# Reading substitutions in a minibinder against a HEPN domain protein

The binder covers a mostly helical surface of its target, a bacterial HEPN domain-containing protein, where hydrophobic side chains lie among charged and polar ones.

Target sequence: MNSEPNINSVLRKAKYKLKTAHIDFENGQYDDAVSRAYYAVYHAMTAALLFKGQVYSSHARTIGAFNRDLIKSGVFPKNFTRMIHDLFDDRQLGDYDVDMSFEREIAEKNIKNAEMILSAVEKYLFG

Starting binder, 64 residues: DEAEDFYEFYKDYLEDLIENAEDEEEEEYYKEVLPKFEEAFEEFVEKNGEPTEDFFEDFRSLLQ

In silico complex, binder last:
Amino acid sequence: MNSEPNINSVLRKAKYKLKTAHIDFENGQYDDAVSRAYYAVYHAMTAALLFKGQVYSSHARTIGAFNRDLIKSGVFPKNFTRMIHDLFDDRQLGDYDVDMSFEREIAEKNIKNAEMILSAVEKYLFG
Amino acid sequence: DEAEDFYEFYKDYLEDLIENAEDEEEEEYYKEVLPKFEEAFEEFVEKNGEPTEDFFEDFRSLLQ
Repeated sequence: MNSEPNINSVLRKAKYKLKTAHIDFENGQYDDAVSRAYYAVYHAMTAALLFKGQVYSSHARTIGAFNRDLIKSGVFPKNFTRMIHDLFDDRQLGDYDVDMSFEREIAEKNIKNAEMILSAVEKYLFG
Repeated sequence: DEAEDFYEFYKDYLEDLIENAEDEEEEEYYKEVLPKFEEAFEEFVEKNGEPTEDFFEDFRSLLQ
């Protein structure tokens, strides 16, 4: 059991982002859903790394450390690497490319992947 | 190891795409991308003296 307030607060933020991603998806706001799905995963990774006593100030360092210490180590499935890449890259495209508009299928995939990662992280932290 | 962990993450991603490509065209595309990624990273480090996160933003733009 992890009793530190920062980990619980970060995980609650992850869950809130995922909830709002679902709301955006249900309303046809697929670009917003993609962005929120990524941020849910980002906060989940942050919580998992904080549990290991690690804190990073950038997305790239957070992703790299999560891959190194929690995916390559065998704690989480190897296919999380591609899922995290796609979530990260799609959020970047959606936030900065004014001509980019995501289709329903991409937003749905990203939300499902975010759910899988968040669920796995929650089990890791509290299971 | 500034950007080295993310370099390995991105390399792992590209290798996964090659391994799990749905058809021969997709597989060949990523087989061509991987050495370009590695070469671009080495050139960036040689010119700048260190790996930085700026490289990955620049490289991602080239894939668009």

All structures and effects on binding described here are computed, not measured. Each variant is compared with the current lead, initially the starting binder, and its substitutions are carried forward only if it becomes the new lead.

## Tyr13 to Asn and Arg60 to Val

True or false: these substitutions favor binding to the target.

Result: False; they are predicted to disfavor it.

In the binder's first helix, Tyr13 packs against target Arg82 and His85 and hydrogen-bonds to the histidine. In its third helix, Arg60 forms a salt bridge with target Asp89. The variant cannot be placed reliably, but losing either the ring or the charge could be costly.

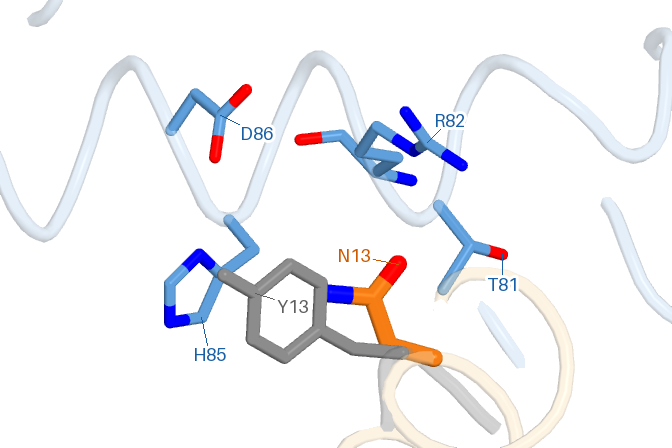
Tyr13 to Asn, overlaid on the earlier pose near target Arg82 and His85, with the old side chain gray, the new one orange and target residues blue. Here and below, any dashes link polar atoms that lie close in one sampled model; some don't hold up in repeat predictions, and the text doesn't count them.

## Asp5 to Asn and Phe9 to Leu

Does this variant bind more tightly or more loosely than the current lead?

Result: Much more loosely, according to the prediction.

Binder Asp5 lies against target Gly64 and pairs with Arg68, while binder Phe9 nestles among target Ile63, Asn67, Thr81, Ile84 and His85. The variant's position is uncertain. Asparagine lacks the charge, and leucine probably fills less of the site.

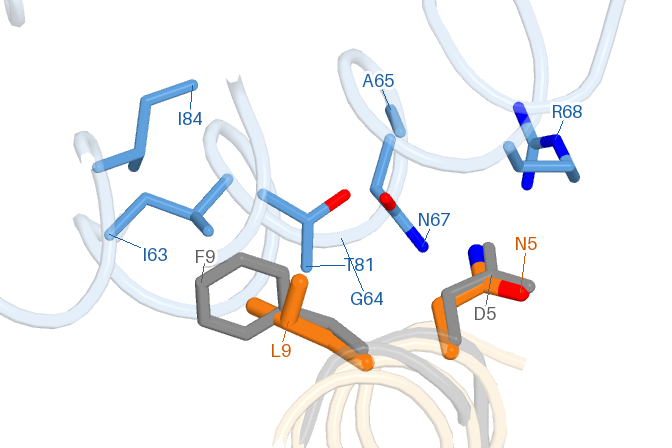
Asp5 to Asn and Phe9 to Leu, overlaid on the earlier pose near target Ile63, Asn67 and Arg68.

## Phe9 to Glu and Gln64 to Val

After these substitutions, does the binder attach better?

Result: No, it is expected to attach far less well.

Gln64, at the binder's end, has no lasting target contact, so suspicion falls on position 9. No dependable pose emerges, but a carboxylate would be poorly suited beside the target's isoleucines.

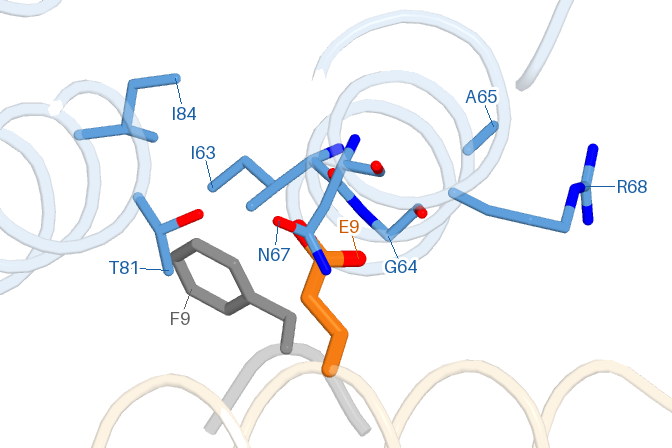
Phe9 to Glu, overlaid on the earlier pose near target Ile63, Asn67 and Ile84.

## Phe9 to Ile and Arg60 to Asn

Is this variant a stronger binder than the current lead?

Result: No, it is predicted to be much weaker.

Isoleucine keeps position 9 hydrophobic but replaces a flat ring with a branched chain, and asparagine cannot form a salt bridge with target Asp89. Without a trustworthy pose, either may be responsible.

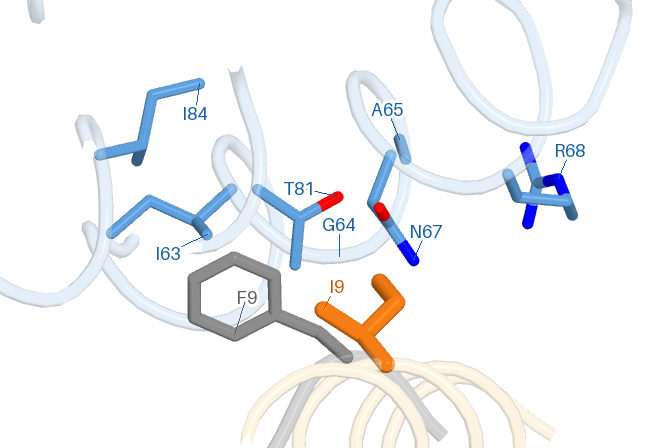
Phe9 to Ile, overlaid on the earlier pose near target Ile63, Thr81 and Ile84.

## Asp5 to His and Leu17 to Ala

Do these substitutions strengthen the binder's hold?

Result: No, computed binding gets weaker.

Histidine removes the negative charge facing target Arg68, and alanine trims the first-helix leucine that rests on target Arg82. Both plausibly matter, though the new contacts are unresolved.

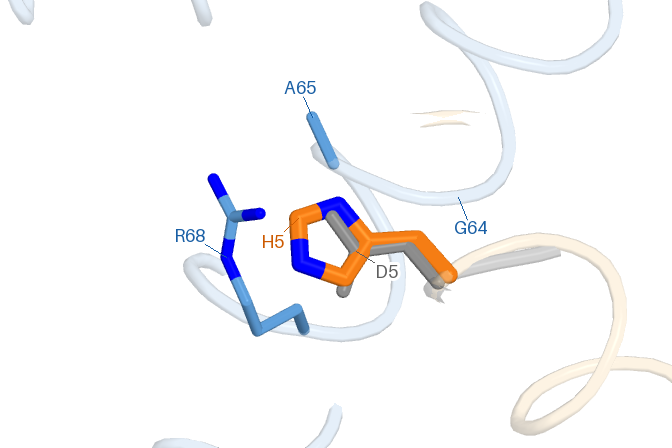
Asp5 to His, overlaid on the earlier pose near target Gly64 and Arg68.

## Asp16 to Glu and Asp54 to Glu

How does this pair look for binding?

Result: Unremarkable, with predicted binding about unchanged.

Binder Asp16 meets target Arg82 through packing, a salt bridge and a backbone hydrogen bond. The longer glutamate gives up the salt bridge but packs on target Asn79 and Arg82 and hydrogen-bonds to the arginine's backbone, apparently an even trade. Binder position 54 makes no steady contact either way.

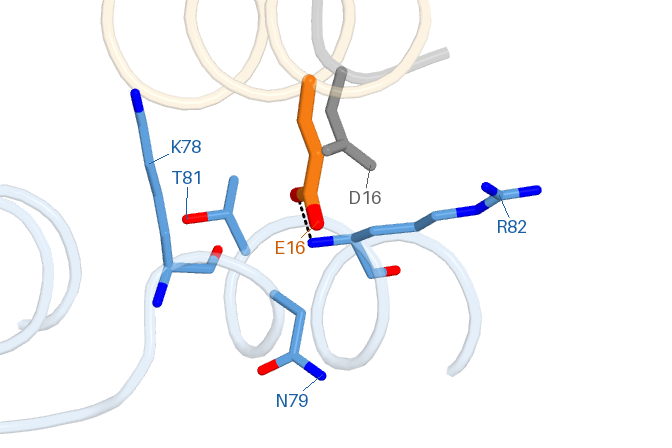
Asp16 to Glu beside target Asn79 and Arg82.

## Asp16 to Glu and Leu17 to Glu

True or false: this combination favors binding.

Result: False; modelled binding is essentially unaffected.

Here binder Glu16 only grazes target Lys78, Asn79, Thr81 and Arg82. Binder Glu17 keeps the leucine's packing on Arg82 and adds a salt bridge, perhaps compensating for its neighbor.

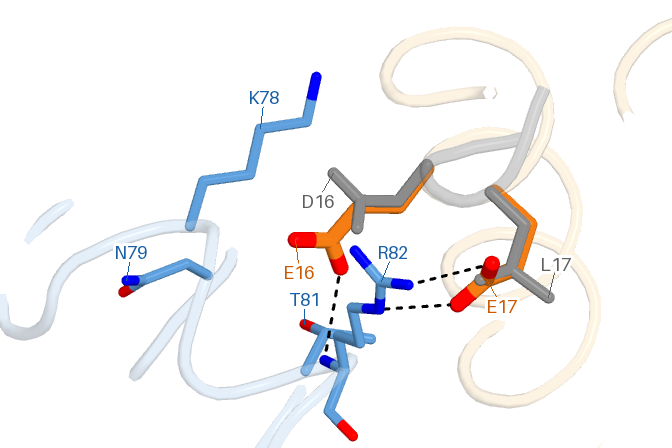
Asp16 to Glu and Leu17 to Glu beside target Lys78, Asn79 and Arg82.

## Glu8 to Tyr and Asp16 to Asn

Is binding tighter or looser with these substitutions?

Result: Looser, in the prediction.

Binder Glu8 only brushes target Asn67 and Lys72, whereas binder Asp16 engages target Arg82 directly. No reliable pose is found, but removing acids near basic target residues may weaken electrostatic attraction.

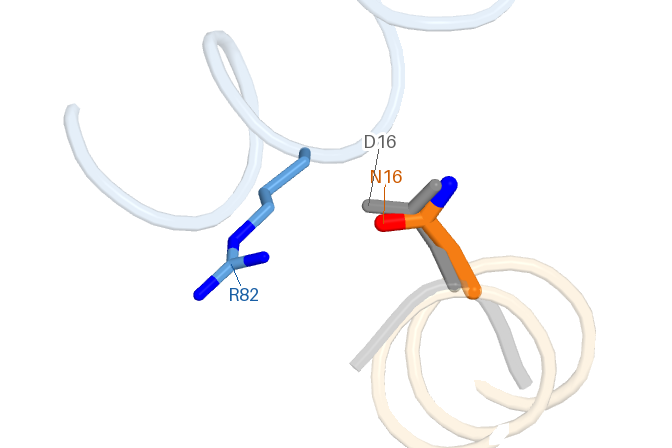
Asp16 to Asn beside target Arg82.

## Phe6 to Trp and Glu57 to Gln

Does the binder attach better after these substitutions?

Result: Yes, it is predicted to attach far better, and this variant becomes the current lead.

In the first helix, Phe6 packs against target Ala60 and Ile63; the larger tryptophan keeps both and reaches target Phe88. In the third, Glu57 skims target Gln92, whereas glutamine packs on target Tyr96.

Elsewhere, binder Glu53 gains packing on target Phe88 and hydrogen bonds to the backbone of His59 and Ala60, while binder Leu17 eases away from target Arg82. Fuller hydrophobic packing is a plausible explanation, though neither substitution is tested alone.

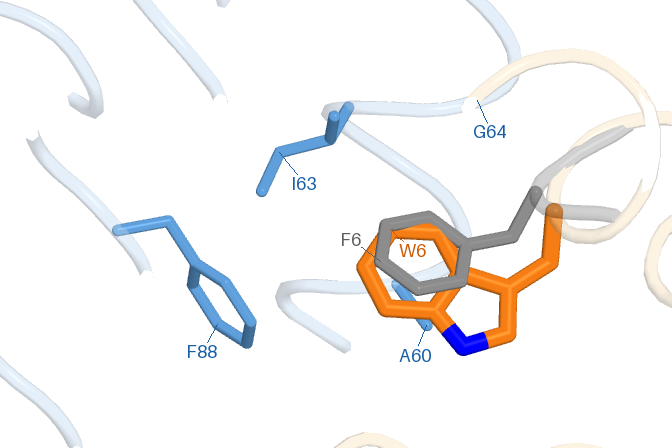
Phe6 to Trp beside target Ala60, Ile63 and Phe88.

## Glu2 to Arg and Asp12 to Glu

Does this pair make a stronger binder?

Result: No, a much weaker one is predicted.

Binder Glu2 rests against target Arg61, where another arginine would bring like charges together. Binder Asp12 hydrogen-bonds to target Asn67 and pairs with Lys72, an arrangement that a longer acid might upset. The variant has no dependable pose to test either idea.

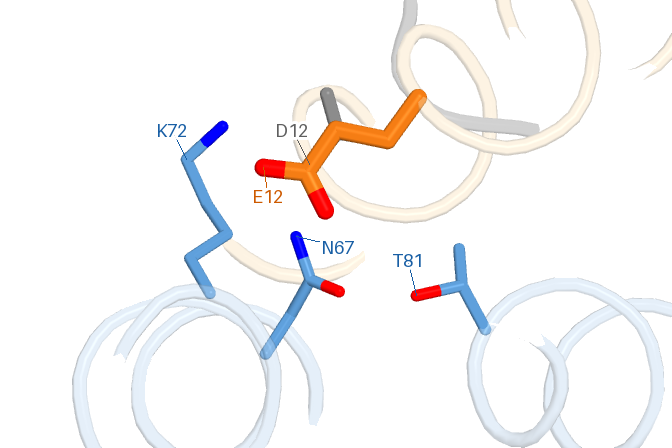
Asp12 to Glu, overlaid on the earlier pose near target Asn67 and Lys72.

## Glu8 to Ser and Phe9 to Leu

Does this variant hold the target more firmly?

Result: No, computed binding gets far weaker.

In the current lead, Glu8 forms a salt bridge with target Lys72, which serine cannot replace. Leucine again removes the ring at position 9, and again the binder cannot be placed with certainty.

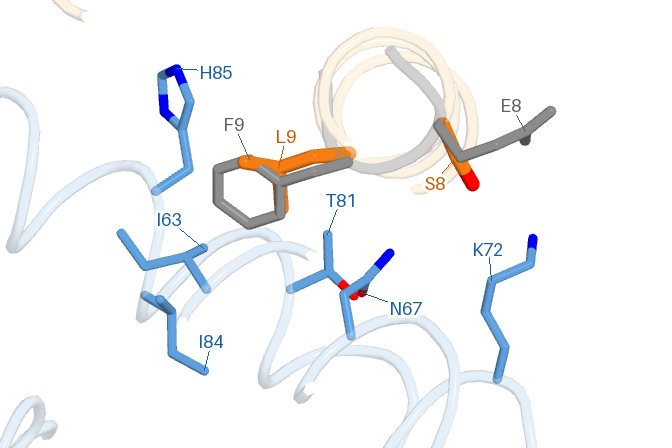
Glu8 to Ser and Phe9 to Leu beside target Ile63, Lys72 and His85.

## Glu2 to Trp and Trp6 to Phe

How do these substitutions look for binding?

Result: Poor; predicted binding deteriorates sharply.

Binder Trp2 packs on target Ala60 as well as Arg61, but Phe6 keeps only target Ala60 and Ile63, falling short of Phe88. Binder Glu8 loses its salt bridge to target Lys72, and binder Glu53 its packing and hydrogen bond with target His59. This fits a role for tryptophan's reach at position 6, although the lost acid at position 2 could also matter.

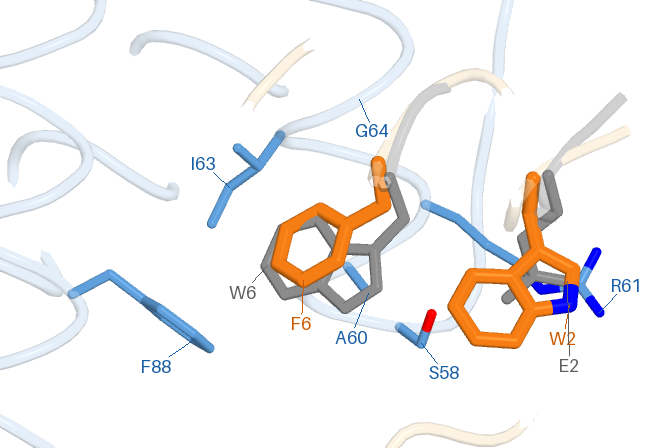
Glu2 to Trp and Trp6 to Phe beside target Ala60, Arg61 and Phe88.

## Trp6 to Ile and Phe9 to His

True or false: these substitutions favor binding over the current lead.

Result: False; they are expected to disfavor it strongly.

The binder adopts a different pose. Its Ile6 leaves the tryptophan's site and merely grazes target Gln92. Its His9 shifts onto target Ala60, Ile63 and Phe88, still packing on His85 and now hydrogen-bonding to it. The original rings may together set how the first helix sits.

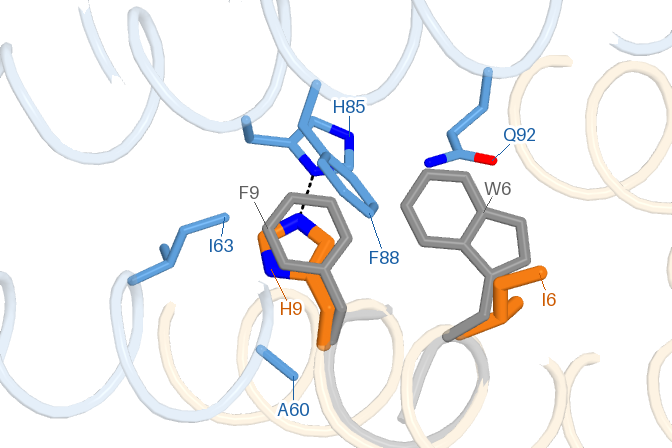
Trp6 to Ile and Phe9 to His near target Ile63, His85 and Phe88, with the old binder overlaid on the new pose.

## Glu2 to Phe and Asp16 to Ala

Does this variant bind more tightly or more loosely?

Result: Far more loosely, as modelled.

Binder Phe2 adds packing on target Ala60 to that on Arg61, but Ala16 no longer holds target Arg82. Binder Glu53 also loses its packing and hydrogen bond with target Ala60. The added ring apparently cannot make up for these losses.

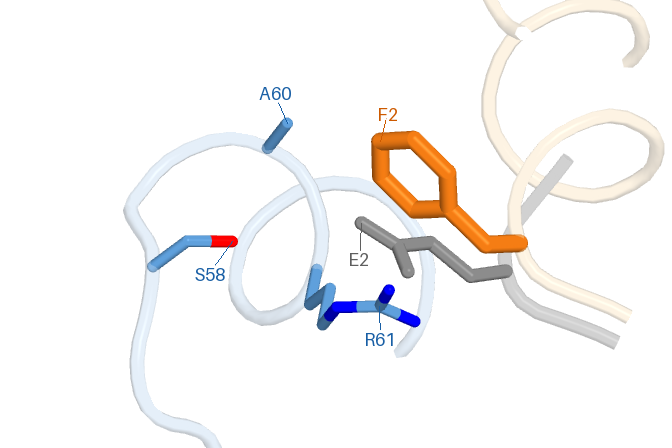
Glu2 to Phe beside target Ser58, Ala60 and Arg61.

## Leu17 to Ile and Phe56 to Leu

Does this pair help the binder attach?

Result: No, it is predicted to attach much less well.

Binder Leu17 now hardly reaches target Arg82, whereas Phe56, in the third helix, packs against target Gln92 and Tyr96. Losing that ring is the likelier cause, but the pose is uncertain, and isoleucine's branching could also strain the first helix.

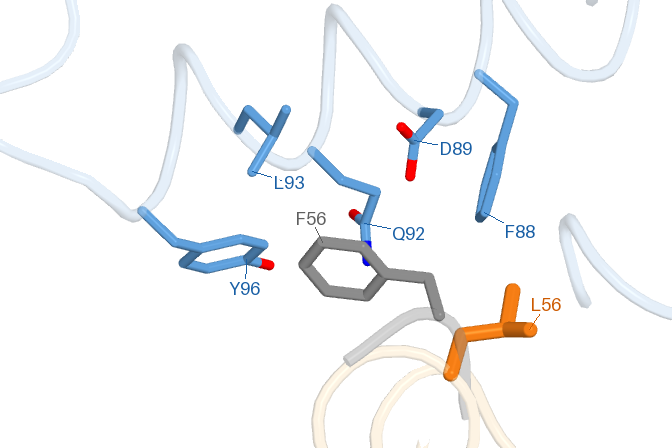
Phe56 to Leu beside target Gln92 and Tyr96.

## Phe37 to Leu and Glu38 to Lys

Is this variant stronger than the current lead?

Result: Yes, it is a stronger binder by prediction, and becomes the new lead.

Both positions lie in the binder's second helix, without steady target contact before or after. Binder Asp16 even loses its backbone hydrogen bond with target Arg82. The contacts do not explain the gain; an effect on the binder's own fold is possible.

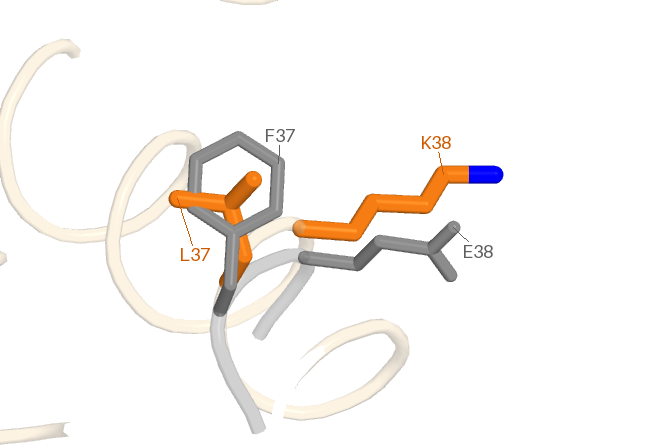
Phe37 to Leu and Glu38 to Lys, with no target residue close enough to draw.

## Glu32 to Ser and Arg60 to Tyr

Do these substitutions strengthen binding?

Result: No, modelled binding gets much weaker.

Binder position 32, in the second helix, makes no steady contact either way. Binder Tyr60 retains the arginine's packing on target Leu93 but loses the salt bridge to Asp89. That charge pair probably matters, since the variants with valine or asparagine here also fare worse.

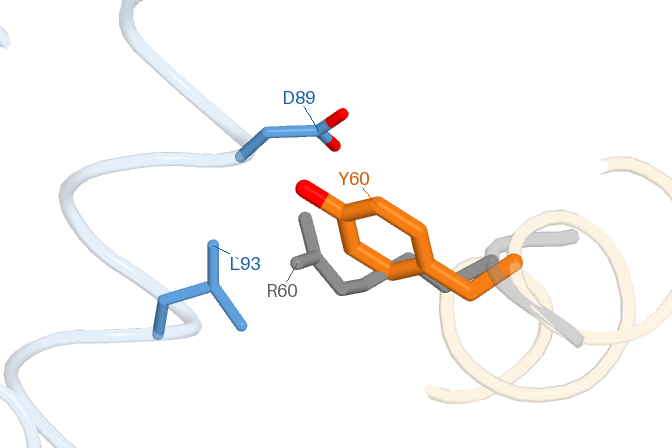
Arg60 to Tyr beside target Asp89 and Leu93.

## What the target wants

The best design carries Phe6 to Trp, Phe37 to Leu, Glu38 to Lys and Glu57 to Gln. It has a confidently modelled interface and is predicted to bind far better than the starting binder.

Final binder: DEAEDWYEFYKDYLEDLIENAEDEEEEEYYKEVLPKLKEAFEEFVEKNGEPTEDFFQDFRSLLQ

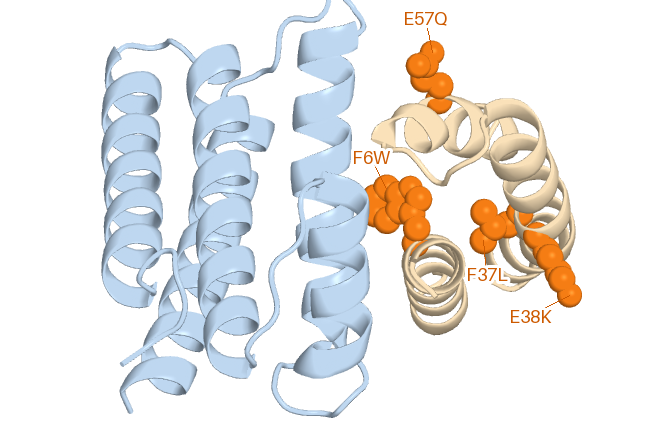
The whole final complex, with the target pale blue, the binder pale orange and side chains that differ from the start as orange spheres.

Because substitutions come in pairs, each position's role is inferred. The predictions favor an aromatic center on the binder's first helix: Trp6 reaching target Phe88, Phe9 against target Ile63 and Ile84, and Tyr13 on target Arg82 and His85.

Around that center, they favor binder acids facing the target's basic residues: Glu2 at Arg61, Asp5 at Arg68, Glu8 and Asp12 at Lys72, and Asp16 at Arg82, where glutamate is tolerated. On the binder's third helix, they favor Phe56 and Gln57 against target Tyr96 and Arg60 paired with target Asp89, while binder Glu53 hydrogen-bonds to the target backbone.

The predictions argue against shrinking the aromatic side chains, putting a polar residue at binder position 9, neutralizing or reversing the surrounding acids, and giving up the positive charge at binder position 60.